# Side-chain choices for an antibody Fv against a bacterial cation transporter

The surface this antibody Fv covers on its target, a bacterial cation transporter, is made of helices rich in charged residues and a loop bearing tyrosine, proline, leucine and histidine. Every structure here is a computed model, and every binding outcome is predicted rather than measured.

Target: MMNQYTHEEVVDVFLDHIRYLAIVHHVTGRIRVKAGWDAVKTLAKTGTSEIERVIGMIPGIHDYRVNKKALSVVIEYDPAVLPFSLWEDVGRLKDYPLHRDEVRERLLAILQGDKGGE

Starting Fv: VH: EVQLVESGGGLVQPGGSLRLSCAASGFAFSSRAMNWVRQAPGKGLEWVGEIQIGYLEPTTHYAESVKGRFTISRDDSKNSLYLQMNSLKTEDTAVYYCARLRFSGSYSKNPERRKAPWGQGTTVTVSS VL: DIVMTQTPLSLSVTPGQPASISCKSSQSVLFSDGYTKLNWVLQKPGQSPQRLIYEASNRDSGVPDRFSGSGSGTDFTLKISRVEAEDVGVYYCMQYLKTVTFGQGTKLEIK

The predicted pose of the binder on its target:
């Protein structure tokens, strides 16, 4: 039996990677994020296999595309599952890392089928 | 019951080092940001720093007065928060509290997630 | 850092009378998620601090409804409609927008 990610692990791995990225462009259903210069070493050491595995476990993500030369990722998502405002809060974690608890609980509720609660 | 218990305070000379511990129980410690707050004798509360959650590398932040001298760490397997204090000064004399300061329970039906516990504090005295 | 300024720093109140404590922040503590990152904390004599109000206006569980918080932006108020003997202590506002800072504290005494 291979190790399966718990819902908590999926959220935590996702947030550990995305916190180094800044929103470059965001419209409903499509977000582009980019690594800053100071994050490149940390992300390179981490590798991409773990994040690729967990991103496929997040409900509402339709597709993603990595541009390694631009150090950017485009993510296409279902806004009925992953609201626009949730992605904005995730993108703010680079500059406001101390709000991670609140974002984590919102994402965890979504993975558990609670649709973000109230 | 949610509890936080600090330990490791004592008397130390200026320039010395001391390590404080905070034992947490009654909640999912690994899912919560944790803080150190201090109170000098007869003075108000002063934030020392915070350690966030993180699967790979939890983020830490510090008050300017302690940057470079103090380090916050956590061991989620032991439900423990730590404060390493180096290059201690007389103005570091205080009662040190561990606490959950942020409100982050908006999306949980578990009322424990909405609590803001503080420990009883441990006293650090920096004196010649 | 966001500076939190409380007034008054000391308050003597006859039991049964109202009390009001002001807290001003040097910049807005409203976060882009729509929530105000401001709490009120009480430290009773000889005790550890305890939170009373979170997000400017929400009472914690077990906090009597004679306590109310209000305000927005940079100006916040904690009110006690009828002060009781067990309300003595030092009241702090605190913000947690990025880092955490506390006001100087307001000491409430019974007279």
């Amino acid at each position: 039996m291979m190790n399966q990610y718990t819902h908590e692990e999926v959220v935590d791995v996702f947030l550990d990677h995305i916190r180094y990225l800044a929103i470059v462009h965001h419209v409903t259903g499509r977000i582009r994020v980019k690594a800053g210069w100071d994050a490149v070493k940390t992300l390179a050491k981490t590798g991409t296999s773990e994040i690729e595995r967990v991103i496929g476990m997040i409900p509402g993500i339709h597709d993603y595309r990595v541009n390694k030369k631009a150090l950017s990722v485009v993510i296409e998502y279902d806004p009925a599952v992953l609201p626009f405002s949730l992605w904005e809060d995730v993108g703010r974690l680079k500059d406001y890392p101390l709000h991670r608890d609140e974002v984590r609980e919102r994402l965890l509720a979504i993975l558990q089928g609670d649709k973000g609660g109230e | 019951e949610v509890q936080l218990v600090e330990s490791g305070g004592g008397l130390v000379q200026p320039g010395g080092s001391l390590r404080l511990s905070c034992a947490a129980s009654g909640f999912a410690f690994s899912s919560r940001a944790m803080n150190w707050v201090r109170q000098a004798p007869g003075k108000g509360l002063e934030w020392v720093g915070e350690i966030q959650i993180g699967y790979l590398e939890p983020t830490t932040h510090y008050a300017e007065s302690v940057k470079g001298r103090f380090t916050i760490s956590r061991d989620d397997s032991k439900n423990s928060l730590y404060l390493q204090m180096n290059s201690l000064k007389t103005e570091d004399t205080a009662v040190y509290y561990c606490a959950r300061l942020r409100f982050s329970g908006s999306y949980s039906k578990n009322p424990e997630r909405r609590k803001a516990p503080w420990g009883q504090g441990t006293t650090v005295t920096v004196s010649s | 850092d966001i500076v939190m300024t409380q007034t008054p720093l000391s308050l003597s109140v006859t039991p049964g009378q109202p009390a009001s404590i002001s807290c001003k922040s040097s910049q807005s503590v409203l976060f882009s998620d729509g929530y105000t990152k401001l709490n009120w904390v009480l430290q009773k004599p000889g005790q550890s601090p305890q939170r009373l109000i979170y997000e400017a206006s929400n009472r914690d569980s077990g906090v009597p409804d004679r306590f109310s918080g209000s305000g927005s932006g940079t100006d916040f108020t904690l009110k006690i409609s009828r002060v009781e003997a067990e309300d003595v202590g030092v009241y702090y506002c605190m913000q947690y927008l990025k880092t955490v800072t506390f006001g100087q504290g307001t000491k409430l005494e019974i007279k």

HC and LC mark the binder's heavy and light chains, each numbered sequentially. Each mutant is compared with the template, the best design so far.

## HC F103->Y

Problem: What does adding a hydroxyl to this CDR-H3 ring do?

Solution: HC F103->Y is predicted to stabilize the complex and becomes the template. Either ring only grazes target E102, so direct contacts do not explain the gain. HC R113 now packs against target E105, which may contribute.

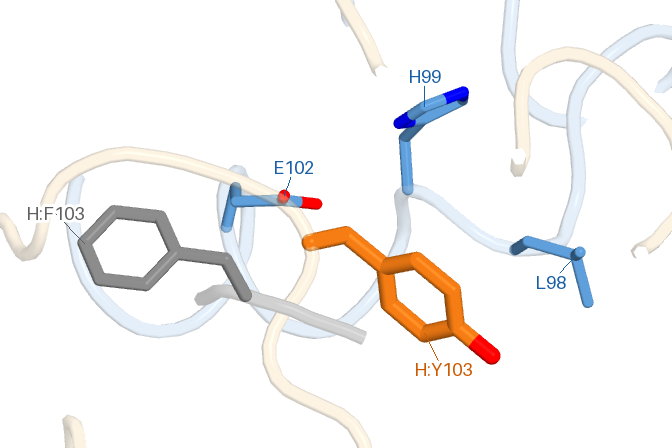
HC F103->Y, with the old side chain gray, the new one orange, and target L98, H99 and E102 blue. In every panel, a dashed line is a polar contact in that particular model; the text goes by what most predictions agree on, which may be fewer bonds.

## HC L56->Y

Problem: How does tyrosine compare with leucine here in CDR-H2?

Solution: HC L56->Y stabilizes the modelled complex and is carried forward. Leucine packs against target D16 and H17, its backbone hydrogen-bonding to D16. Tyrosine keeps all this, reaches target T46 and E50, and hydrogen-bonds to the latter. Its length and polar tip probably suit this patch.

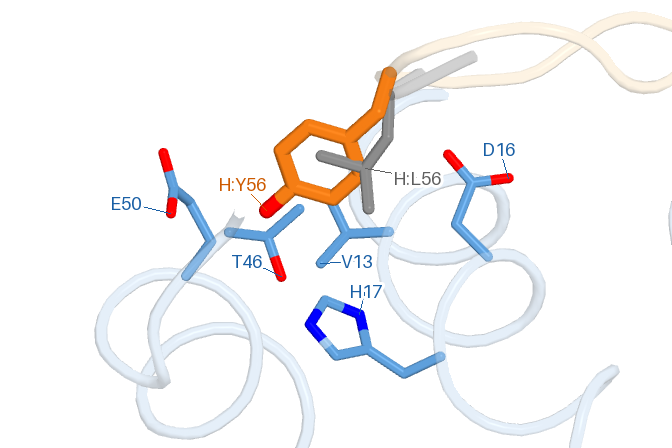
HC L56->Y with target D16, H17, T46 and E50.

## HC S104->G

Problem: What happens when this CDR-H3 serine loses its side chain?

Solution: Predicted stability is about the same with HC S104->G, so serine stays. Serine has no consistent target contact in this template, whereas the glycine backbone hydrogen-bonds to target E102. HC Y107 loses its packing against target E105, perhaps cancelling the benefit.

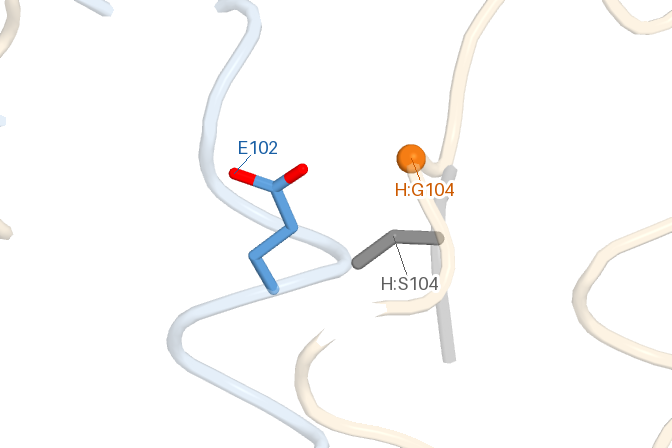
HC S104->G with target E102.

## HC Y56->H

Problem: Can a smaller polar ring stand in for this CDR-H2 tyrosine?

Solution: HC Y56->H is predicted to destabilize the complex. Histidine still touches and hydrogen-bonds to target E50, but gives up target D16, H17 and T46. Tyrosine, which is retained, therefore seems to owe its advantage to broad coverage beyond that hydrogen bond.

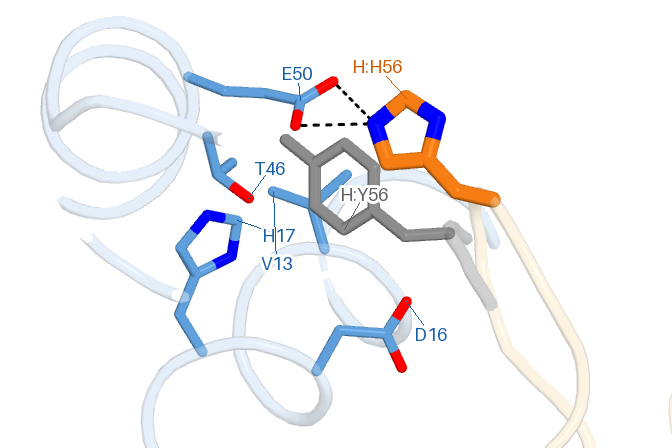
HC Y56->H with target D16, H17, T46 and E50.

## LC T99->A

Problem: What follows from trimming this CDR-L3 threonine to alanine?

Solution: LC T99->A is predicted to destabilize the complex severely. Both residues merely brush target L98, and the contacts do not explain the drop. Threonine may help hold the loop in shape.

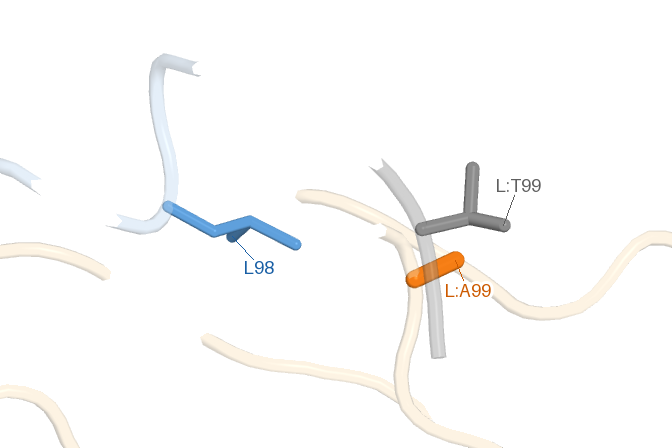
LC T99->A with target L98.

## LC F31->H

Problem: Does this CDR-L1 position prefer phenylalanine or histidine?

Solution: Phenylalanine, since LC F31->H is predicted to destabilize the complex. Both rings lie against target Y96 and H99, but only phenylalanine also packs against target R92. Neighbouring LC S32 trades a hydrogen bond with target D89 for one with R92. The larger, nonpolar ring probably fills the site better.

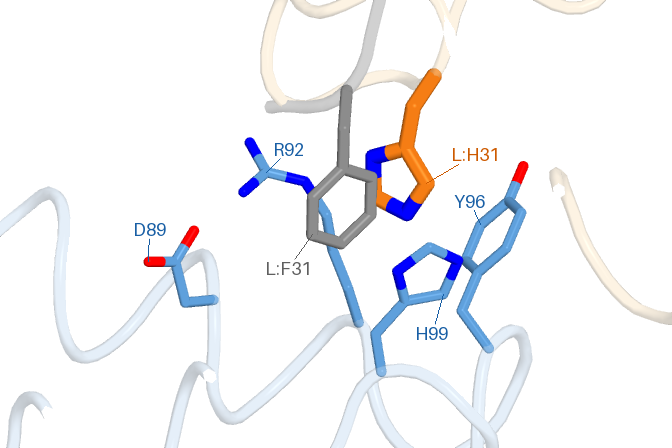
LC F31->H with target D89, R92, Y96 and H99.

## HC Y55->K

Problem: How does a positive charge fare in place of this CDR-H2 ring?

Solution: The prediction is that HC Y55->K destabilizes the complex. Tyrosine lies across target Y5, E9, D12 and V13, while lysine keeps only the backbone hydrogen bond to target D16. Adjacent HC Y56 loses contacts too. Even on this acidic helix, charge apparently cannot replace a broad ring.

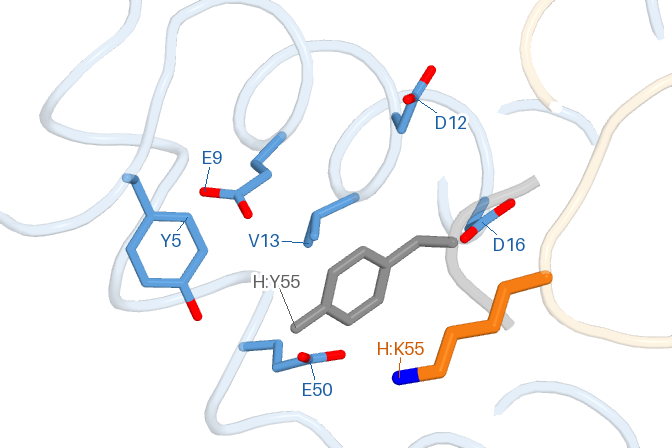
HC Y55->K with target Y5, E9, D12, V13 and D16.

## HC S31->Q

Problem: What does a longer polar side chain do here in CDR-H1?

Solution: HC S31->Q leaves predicted stability essentially unchanged and is not kept. Glutamine hydrogen-bonds to target R104, which serine hardly reaches, and HC R32 gains a salt bridge to target D101. Loss of the HC E57 backbone bond to target R19 may offset these gains.

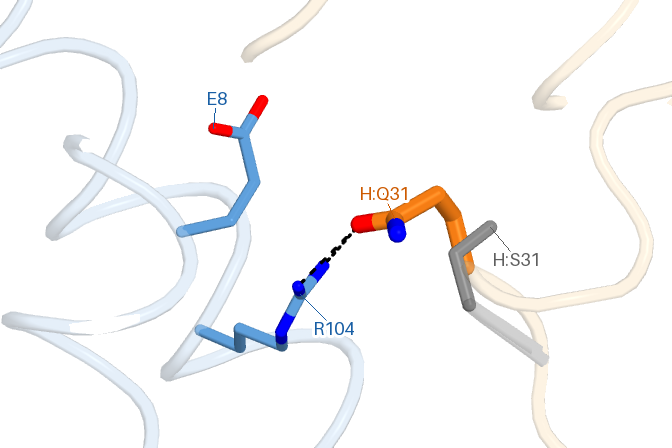
HC S31->Q with target E8 and R104.

## HC R102->T

Problem: What if this CDR-H3 arginine becomes a short, neutral threonine?

Solution: HC R102->T is predicted to stabilize the complex and joins the template. Threonine still packs against target L98, though arginine's hydrogen bond to that backbone is gone. Meanwhile HC R32 forms a salt bridge with target D101, HC Q52 meets target R100, and HC R113 packs against target E105. Less bulk may let these neighbours settle closer.

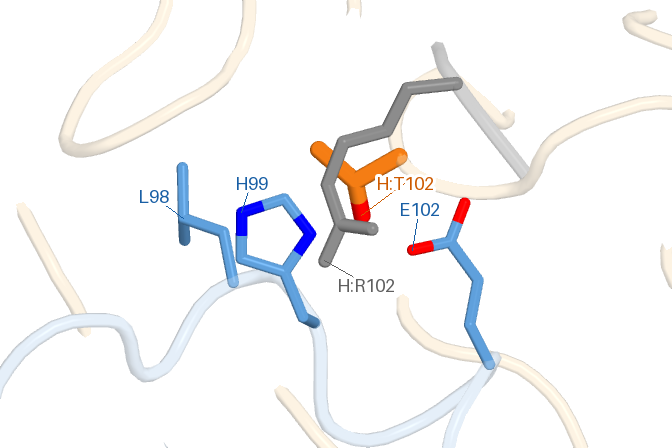
HC R102->T with target L98, H99 and E102.

## LC K37->Y

Problem: What comes of exchanging this CDR-L1 charge for a ring?

Solution: LC K37->Y destabilizes the modelled complex. Both side chains rest against target H99, but only lysine forms a salt bridge with target E102. Losing that pair is the likely cost, along with the packing of HC H61 and HC T102 against target L98.

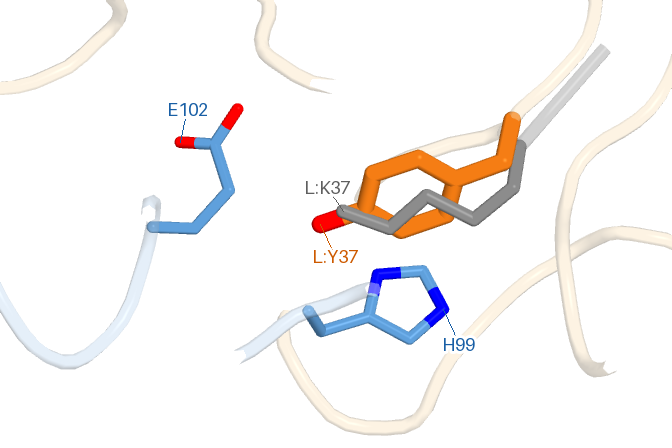
LC K37->Y with target H99 and E102.

## HC R32->Y

Problem: How does tyrosine do in place of this CDR-H1 arginine?

Solution: HC R32->Y is expected to destabilize the complex. Arginine's salt bridge to target D101 gives way to a glancing touch, and contacts elsewhere with target L98 and E102 are lost. The carboxylate seems to want a positive partner here.

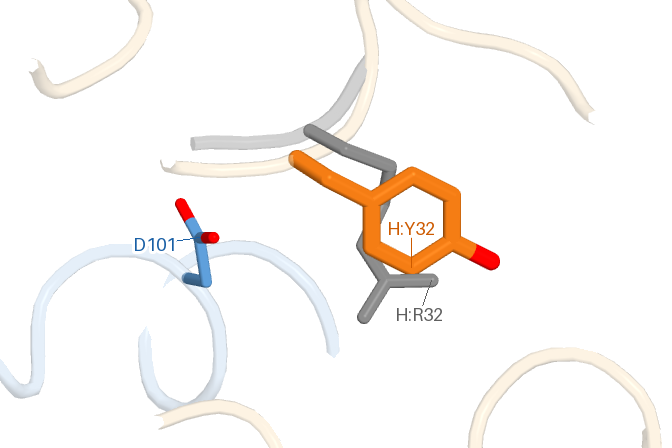
HC R32->Y with target D101.

## HC G54->A

Problem: Does adding a methyl group to this CDR-H2 glycine matter?

Solution: HC G54->A is predicted to be roughly neutral, and glycine remains. Both residues skim target D12, D16 and R100, with alanine also brushing target R19. The methyl seems tolerated but adds no firm contact, while HC Q52 and HC Y55 lose some packing.

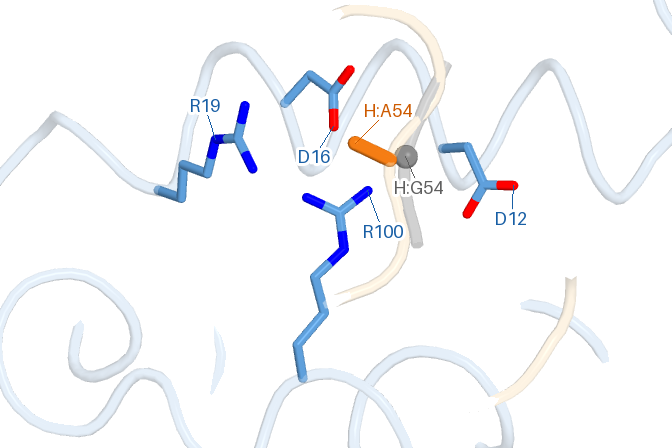
HC G54->A with target D12, D16, R19 and R100.

## HC Q52->W

Problem: What does tryptophan do in place of this CDR-H2 glutamine?

Solution: In the prediction, HC Q52->W destabilizes the complex. Tryptophan keeps the packing against target R100 and adds target R19, but forfeits glutamine's hydrogen bond to the target P97 backbone. HC I53, H61 and Y103 also lose packing, suggesting that the bulky ring displaces its neighbours.

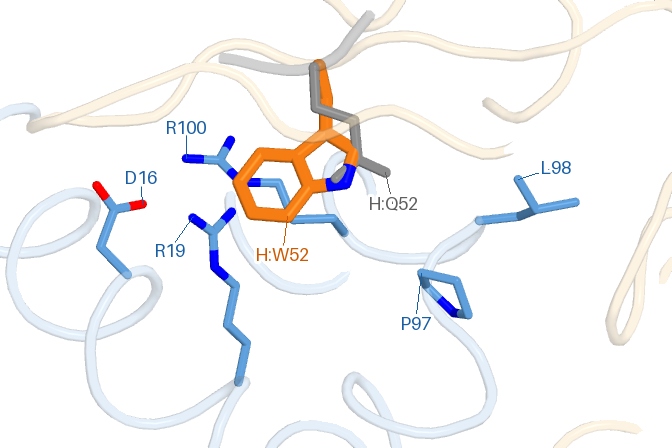
HC Q52->W with target R19, P97, L98 and R100.

## HC T59->Y

Problem: What changes when this CDR-H2 threonine grows into tyrosine?

Solution: Computed stability hardly moves with HC T59->Y, so the template stands. Threonine scarcely meets target R19, whereas tyrosine packs against target D16 and R19 and hydrogen-bonds to D16. Packing lost elsewhere, at target Y5, E102 and E105, may balance this.

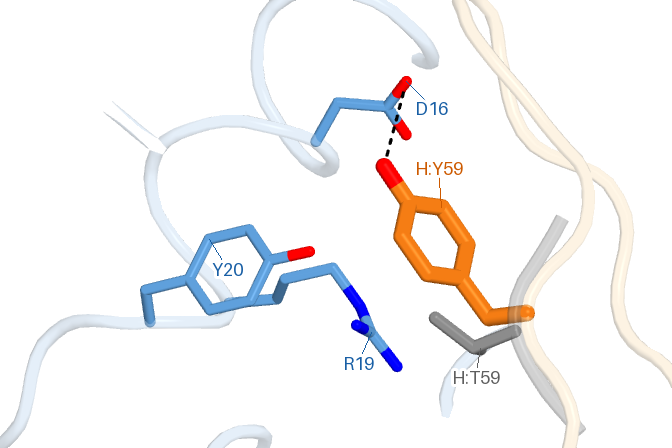
HC T59->Y with target D16, R19 and Y20.

## HC E57->Y

Problem: Is glutamate or tyrosine preferred at this CDR-H2 position?

Solution: Neither: HC E57->Y makes little predicted difference and is set aside. A faint contact with target R19 is exchanged for packing against target T42, which suggests that neither side chain contributes much.

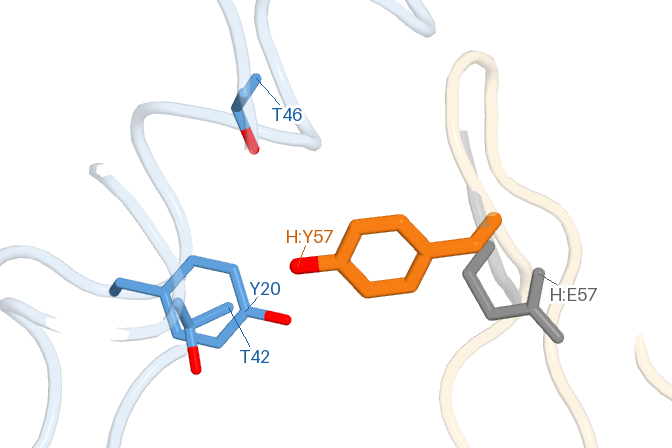
HC E57->Y with target Y20, T42 and T46.

## HC A33->K

Problem: What does an extra positive charge bring to CDR-H1?

Solution: HC A33->K is predicted to destabilize the complex. Lysine hydrogen-bonds to the target L98 backbone and leans on target D101. However, D101 loses both alanine's backbone hydrogen bond and the HC R32 salt bridge, so the long side chain probably disrupts an existing fit.

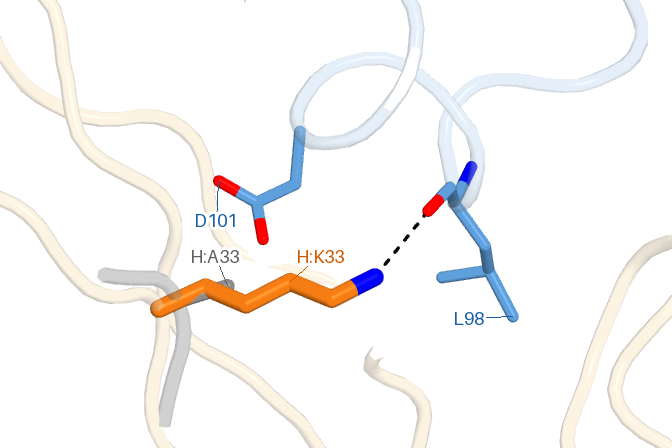
HC A33->K with target L98 and D101.

## HC F103->Y, L56->Y and R102->T together

The best design carries these three mutations and is predicted to form a far more stable complex than the start, with a confidently modelled interface.

Final Fv: VH: EVQLVESGGGLVQPGGSLRLSCAASGFAFSSRAMNWVRQAPGKGLEWVGEIQIGYYEPTTHYAESVKGRFTISRDDSKNSLYLQMNSLKTEDTAVYYCARLTYSGSYSKNPERRKAPWGQGTTVTVSS VL: DIVMTQTPLSLSVTPGQPASISCKSSQSVLFSDGYTKLNWVLQKPGQSPQRLIYEASNRDSGVPDRFSGSGSGTDFTLKISRVEAEDVGVYYCMQYLKTVTFGQGTKLEIK

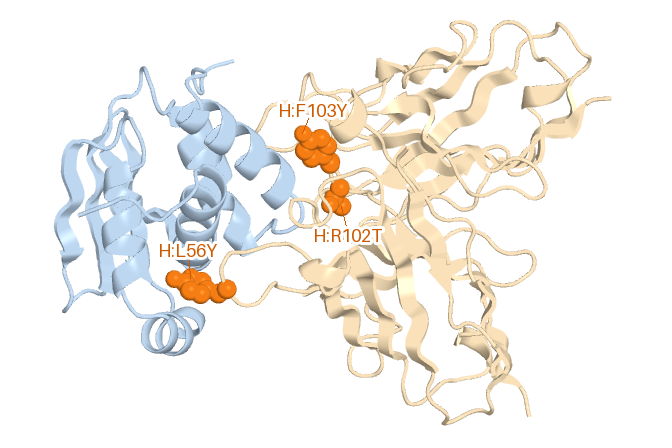
The final complex, with the target pale blue, the binder pale orange, and HC Y56, T102 and Y103 as orange spheres.

## What this target wants

Along the helices bearing target D12, D16 and E50, the predictions favor tyrosines at HC 55 and 56, which combine broad packing with hydrogen bonds. Around the target loop from Y96 to H99, they favor phenylalanine at LC 31, glutamine at HC 52 and compact threonine at HC 102.

The acidic stretch that follows takes well-placed positive charges: HC R32 pairs with target D101, LC K37 with target E102, and HC R113 with target E105. Tyrosine is preferred at HC 103, where it hydrogen-bonds to target E105 in the final model.

The predictions argue against replacing the HC 32 or LC 37 charges with rings, adding bulk at HC 33 or 52, or giving up ring coverage at HC 55, HC 56 or LC 31. They also strongly favor threonine over alanine at LC 99, however little of the target it touches.